The target is an NADH:ubiquinone oxidoreductase 30kDa subunit domain-containing protein from an Actinomycetes bacterium.

Target sequence: MTQIPTRIDAVQWAQYFAKLAINEMTWFDFLTVIDRGEGLEVIVRVVNIASNESALVSTTVTQEVTSLTATYPGAGWYEREAQEMFGVTFIGLDDGRPLLHRSHTQGSPMRKSVTL

Starting minibinder sequence: SLEERAEALRAYGRRVFEELGGPDDPALRAFQERFVERVIEVAVNYEPAEAERAVRNQVRAAYRFWRRRNQ

Folding the sequences together gives this model.
Amino acid sequence: MTQIPTRIDAVQWAQYFAKLAINEMTWFDFLTVIDRGEGLEVIVRVVNIASNESALVSTTVTQEVTSLTATYPGAGWYEREAQEMFGVTFIGLDDGRPLLHRSHTQGSPMRKSVTL
Amino acid sequence: SLEERAEALRAYGRRVFEELGGPDDPALRAFQERFVERVIEVAVNYEPAEAERAVRNQVRAAYRFWRRRNQ
């Protein structure tokens, strides 16, 4: 299902999501980043599992935005992916390990050797 | 319809991918297609030129990401 995001200022990013979590939007669905030319649009959806209501929220940044992992631990994987793909920094992201190290934990030695 | 717009954006993404001239690698193709799908969920509501730009940028970003992991 497609939605139009509620756009907010980046300085309000973390507190907006903290309020959503207090109002029972506790499930982290996804984070994605879209390069729209003049800036990077960071888009997140969170869900109230009981009511099936969702919030789709975006902000536009050039360089950095506060990590949501303090509120939604599930955001971390998506935030690390976005850092690697777009160079955006998530301030306060607790584990800075790149996604490449996760392939080791899946037990595939041949995948780790694809780096030339 | 939104489905027709989504399919048009998928086709556009495939054309952009082919124009990049990267390796003929099925894993890379699958990766970029999956990555474009995440963008399409939002971009189908953009102006058509904006939607295409977003898809193009995502295909290029996915290729750069894949190259870094495979170097």

All structures and binding outcomes here come from computed predictions, not measurements.

## Mutant 1

The starting design, the first baseline, received Val16→Ile, Phe35→Met, Tyr46→Phe and Ala62→Val. Binder loop residue Tyr46 had hydrogen-bonded to target Glu41 and rested on Ile34 and Arg36. Phe35 and, marginally, Ala62 had touched target Met85; Val16 had no steady partner.

Predicted affinity was essentially unchanged, and the baseline stayed. Phe46 lost the hydrogen bond, while Met35 and Val62 packed against target Glu81 and Met85, respectively, perhaps compensating.

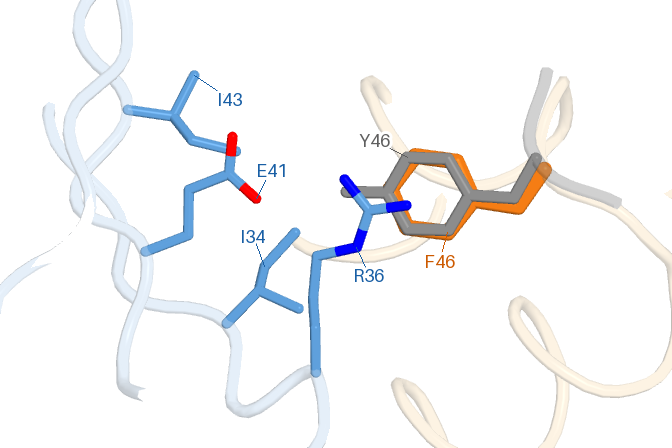
Tyr46→Phe, with the old side chain gray, the new one orange, and target Ile34, Arg36, Glu41 and Ile43 blue. In every panel, a dashed line is a polar contact in that particular model; some don't hold up in repeat predictions, and the text doesn't count them.

## Mutant 2

Tyr46→Arg replaced the same tyrosine, while Asn57→Ser, in helix 3, replaced a hydrogen-bond partner of the target's Asp35 backbone.

The pair was expected to enhance affinity and became the baseline. In a shifted pose, Arg46 formed a salt bridge with target Glu41, and Ser57 only grazed the target. The bridge may have outweighed repulsion from target Arg7 and Arg36, though neither substitution was tested alone.

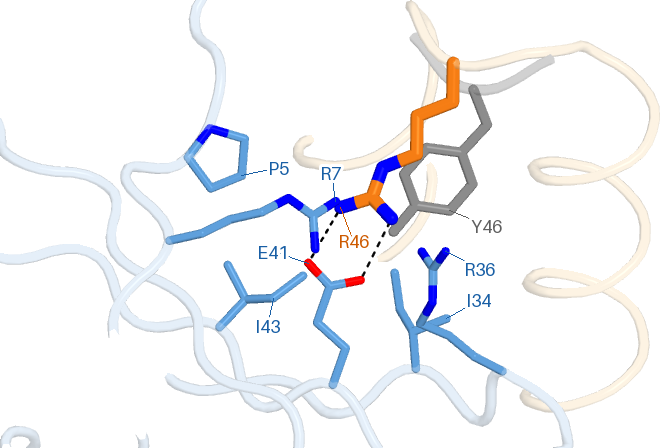
Tyr46→Arg beside target Arg7, Arg36 and Glu41.

## Mutant 3

Ala43→Thr altered a helix 2 residue brushing target Ile34, and Arg46→Tyr exchanged the partner of target Glu41.

The calculation disfavored this mutant. Thr43 and Tyr46 made only glancing contacts, suggesting that the loop's salt bridge mattered.

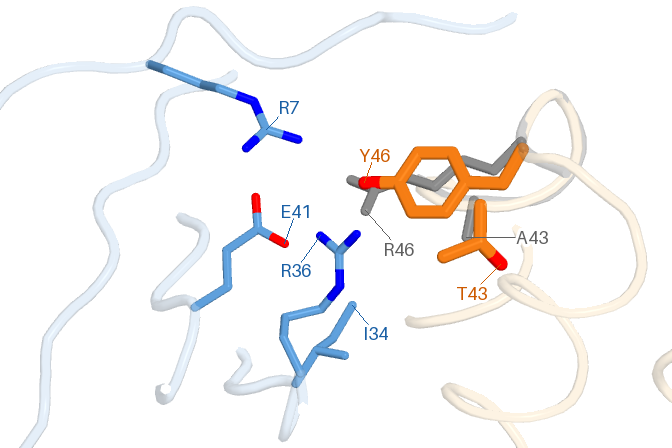
Arg46→Tyr and Ala43→Thr near target Ile34 and Glu41, with the old binder overlaid on the new pose.

## Mutant 4

Arg46→Phe replaced the bridging arginine, and Ser57→Asn changed a residue lightly touching target Asp35 and Phe86.

Weaker binding was predicted. No reliable pose emerged, so contacts could not explain the result.

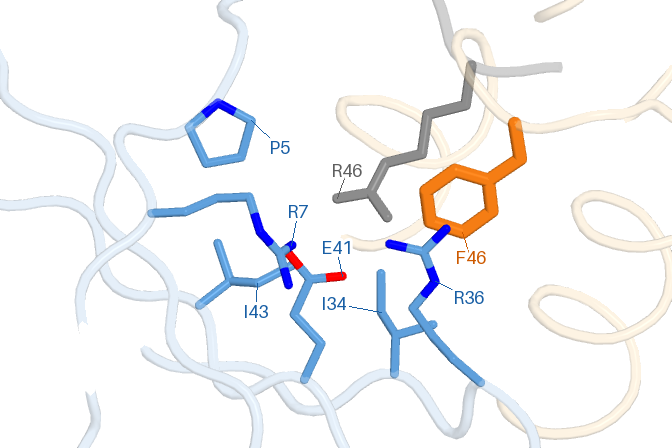
Arg46→Phe with target Arg7, Arg36 and Glu41.

## Mutant 5

Glu41→Met, Arg46→Val, Ala54→Leu and Phe65→Lys came together. Binder Glu41 and Arg46 had formed salt bridges with target Arg45 and Glu41, respectively. Ala54 had contacted target Ile34, and Phe65 target Glu84 and Met85.

The set was predicted to destabilize the complex greatly, and the binder could not be placed with confidence. Removing two charge pairs and an aromatic contact at once was a plausible cause.

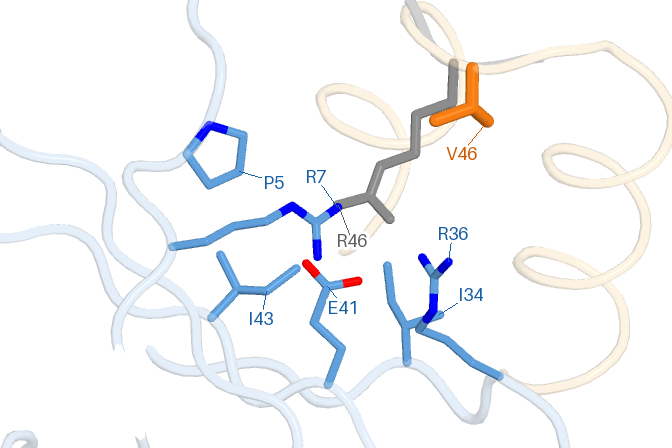
Arg46→Val near target Arg36 and Glu41, with the mutant overlaid on the baseline pose.

## Mutant 6

Gln58→Asn shortened a helix 3 residue that hydrogen-bonded to the target's Val33 backbone and lay against Phe86.

This mutant was predicted to bind more tightly and became the baseline. Asn58 kept both contacts, while Val42 reached target Ile34 and Arg69 paired with target Glu84. The shorter amide may have let the helices settle better.

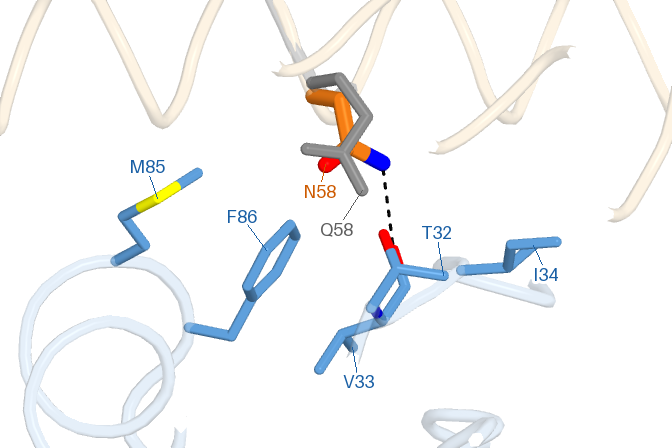
Gln58→Asn beside target Val33 and Phe86, with the old binder overlaid on the new pose.

## Mutant 7

Arg69→Leu and Asn70→His changed the end of helix 3. Arg69 had paired with target Glu84 while lying near target Arg102; Asn70 had no lasting contact.

The calculation favored the pair, which was carried forward. Neither new residue engaged the target steadily, but binder Arg68 took over the salt bridge, possibly preserving the attraction with less repulsion.

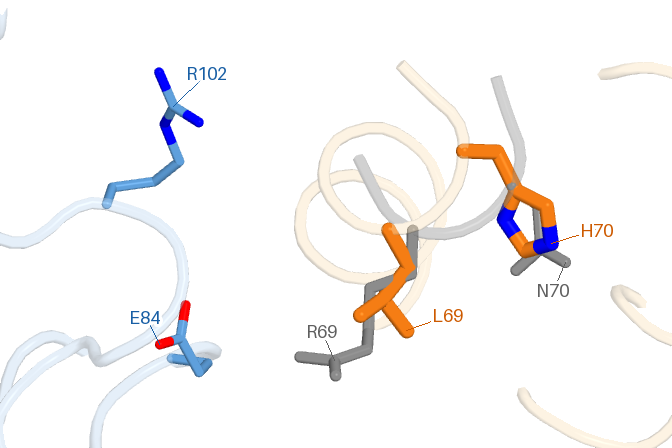
Arg69→Leu and Asn70→His with target Glu84 and Arg102.

## Mutant 8

Arg38→Gly removed a helix 2 side chain that lay against target Thr32 and Tyr78 and formed a salt bridge with Glu81.

This single substitution was expected to reduce affinity sharply. Gly38 merely brushed target Phe30 and Thr32, and contacts elsewhere disappeared. Arginine probably served as an anchor, and flexible glycine may also have loosened the helix.

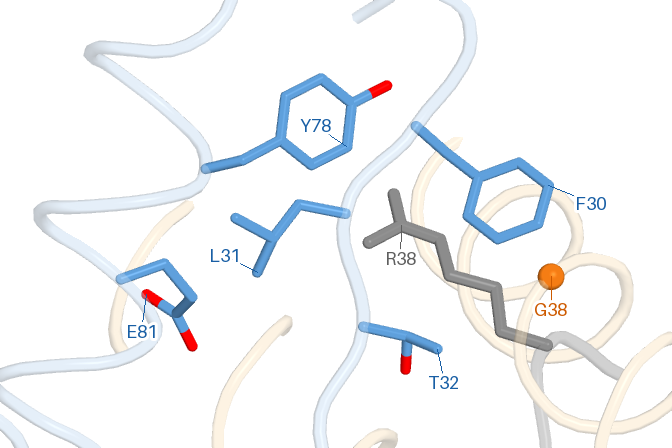
Arg38→Gly beside target Thr32, Tyr78 and Glu81.

## Mutant 9

Glu41→Trp replaced a helix 2 residue touching target Phe30 and paired with Arg45. Ser57→Leu enlarged one skimming target Asp35 and Phe86.

Much weaker binding was predicted. Trp41 gave up the salt bridge but covered target Gln3, Phe30, Arg45 and Leu56, while Leu57 met target Asp35. Tryptophan may have been too bulky, or leucine ill-suited beside a carboxylate; the contacts did not settle which.

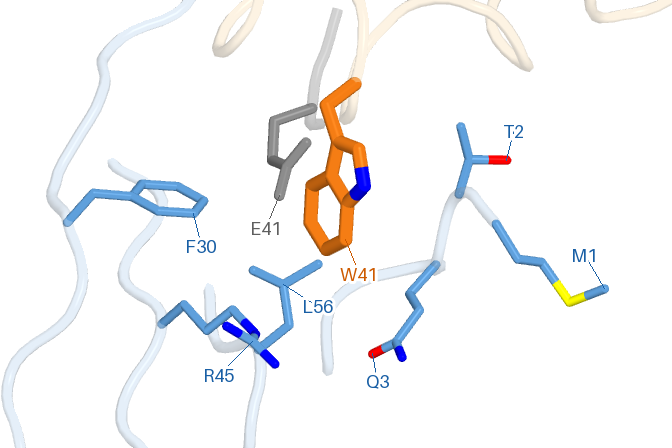
Glu41→Trp among target Gln3, Phe30, Arg45 and Leu56.

## Mutant 10

Val39→Ser changed a helix 2 residue grazing target Thr32, and Arg46→Ile replaced the partner of target Glu41.

The calculation strongly disfavored the pair and gave no dependable pose. Isoleucine could not supply the loop's salt bridge, though serine may have contributed too.

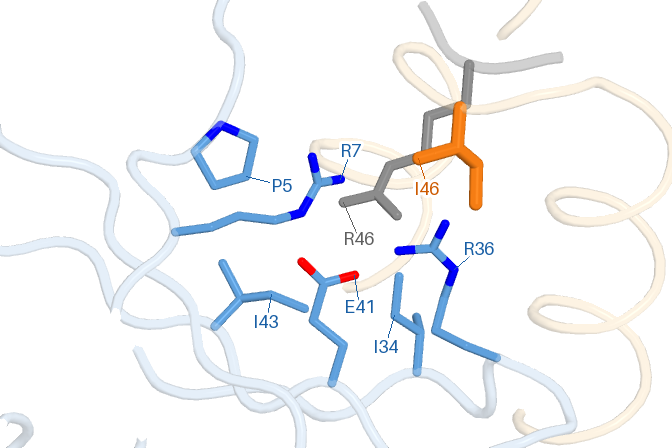
Arg46→Ile with target Arg7, Arg36 and Glu41.

## Mutant 11

Phe35→His exchanged a helix 2 ring resting on target Glu81 and Met85.

Affinity was expected to stay about the same, and the baseline was retained. His35 kept that packing and hydrogen-bonded to target Glu81, but binder Asn58 lost its hold on target Val33 and Phe86, perhaps cancelling the gain.

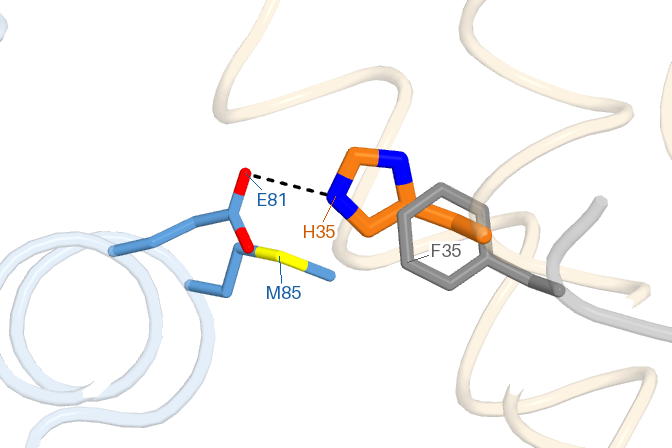
Phe35→His beside target Glu81 and Met85.

## Mutant 12

Phe35→His returned with Glu41→Phe, Asn45→His and Arg64→His. Phe35 had contacted target Glu81 and Met85, binder Glu41 target Phe30 and Arg45, and Asn45 target Thr2. Arg64 had no steady partner.

The combination was predicted to stabilize the complex and became the baseline. In a shifted pose, Phe41 nestled among target Met1, Gln3, Phe30, Arg45 and Leu56, with a backbone hydrogen bond to Gln3. His45 met target Gln3 and Ile4, His35 again bonded to target Glu81, and His64 stayed free. Since His35 alone had been neutral, packing around the target's N-terminus was the likelier explanation.

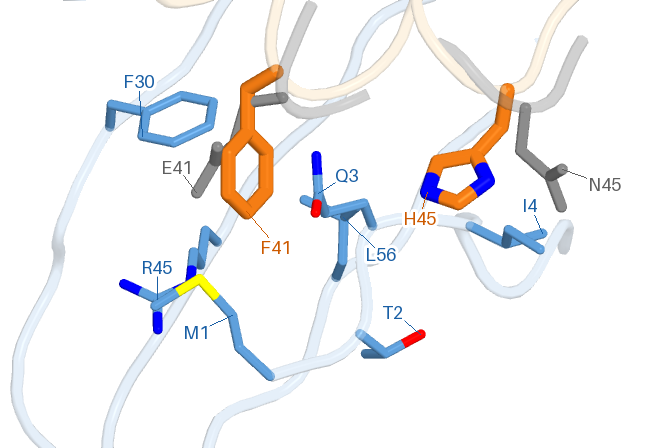
Glu41→Phe and Asn45→His among target Met1, Gln3, Ile4, Phe30 and Leu56.

## Mutant 13

This mutant combined Phe17→Leu, His35→Phe, Phe41→Glu and His45→Phe. Phe17, in helix 1, had no steady target contact. His35 had bonded to target Glu81, while Phe41 and His45 had held the target's N-terminal segment.

A large drop in affinity was expected. Binder Glu41 kept only a salt bridge to target Arg45, Phe45 moved to target Arg36, and Phe35 lacked the hydrogen bond. The shifted pose also separated Arg38 from target Tyr78 and Glu81, probably compounding the lost packing.

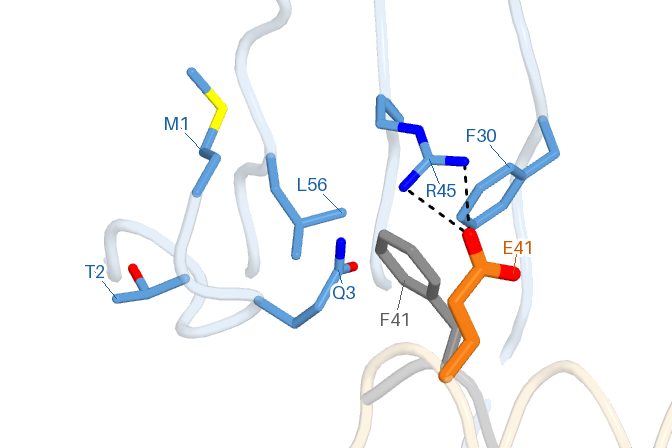
Phe41→Glu near target Gln3, Phe30, Arg45 and Leu56.

## Mutant 14

Phe41→Asp and His45→Asn replaced both rings lying against target Gln3 and its neighbors.

The mutant was predicted to bind more weakly. Asp41 paired with target Arg45, and Asn45 scarcely reached target Thr2 and Ile4. A salt bridge apparently could not replace the broader packing.

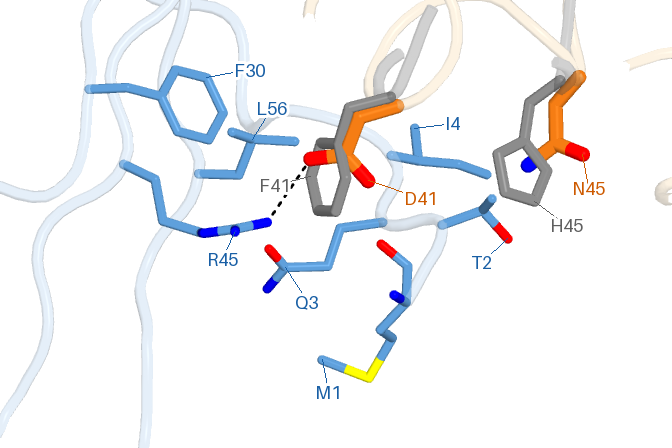
Phe41→Asp and His45→Asn near target Gln3, Ile4 and Arg45.

## Mutant 15

Phe41→Asp again replaced the ring on target Phe30 and Leu56, now with Asn58→Ile, at a position only skimming target Thr32, Met85 and Phe86.

These substitutions were predicted to destabilize the complex. Ile58 packed against target Met85 and Phe86, and Asp41 paired with target Arg45. With binder His45 retained this time, the loss of Phe41 looked the likely common cause.

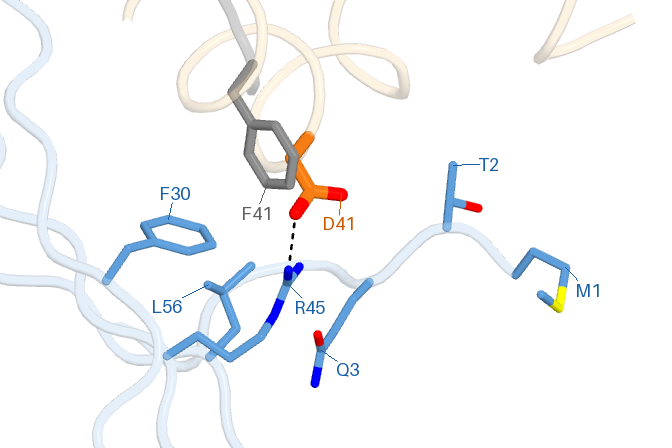
Phe41→Asp beside target Phe30, Arg45 and Leu56.

## Mutant 16

Ala61→Phe enlarged a helix 3 residue seated on target Met85 and Phe86, while His70→Gln changed one without a steady partner.

The pair was heavily disfavored by the calculation. Phe61 additionally reached target Asp35, but helix 2 contacts rearranged, and Phe41 lost its backbone hydrogen bond to target Gln3. The larger side chain may have wedged the binder out of its fit.

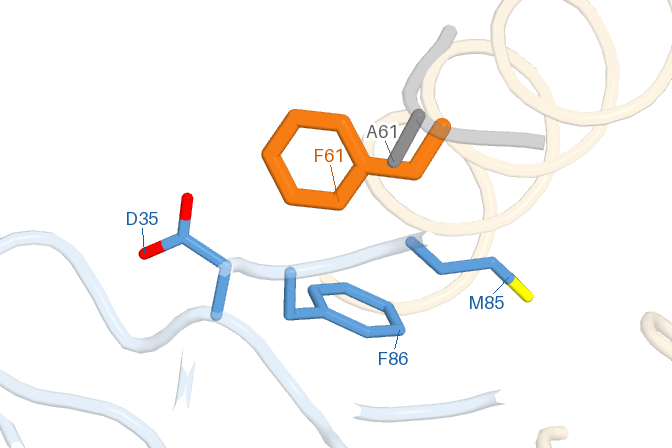
Ala61→Phe against target Asp35, Met85 and Phe86.

## What the predictions favor

Mutant 12 was the best design, with a confidently modelled interface and far tighter predicted binding than the start. It carried Phe35→His, Glu41→Phe, Asn45→His, Tyr46→Arg, Asn57→Ser, Gln58→Asn, Arg64→His, Arg69→Leu and Asn70→His.

Final sequence: SLEERAEALRAYGRRVFEELGGPDDPALRAFQERHVERVIFVAVHREPAEAERAVRSNVRAAYHFWRRLHQ

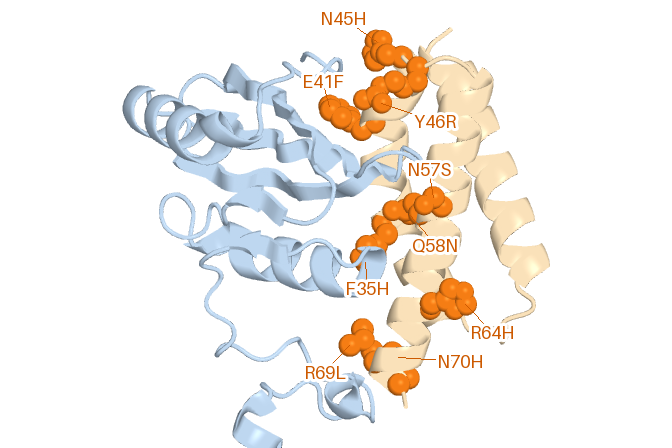
The final complex, with the target pale blue, the binder pale orange and side chains differing from the start as orange spheres.

The predictions favor arginines facing the target's glutamates: binder Arg38 at Glu81, Arg46 at Glu41 and Arg68 at Glu84. Of these, only Arg38 was tested alone. They also favor Phe41 on the target's Phe30 and Leu56 patch, with His45 alongside at the target's N-terminus. Compact nonpolar residues at binder positions 39, 42, 54 and 61, together with Phe65, complete the packing around target Ile34, Ile43, Met85 and Phe86. Binder position 35 accepts histidine or phenylalanine, and asparagine is preferred to glutamine at 58.

The calculations argue against glycine at 38 and, from combined substitutions only, against uncharged residues at 46, acidic residues at 41, a bulky ring at 61, and Trp41 together with Leu57.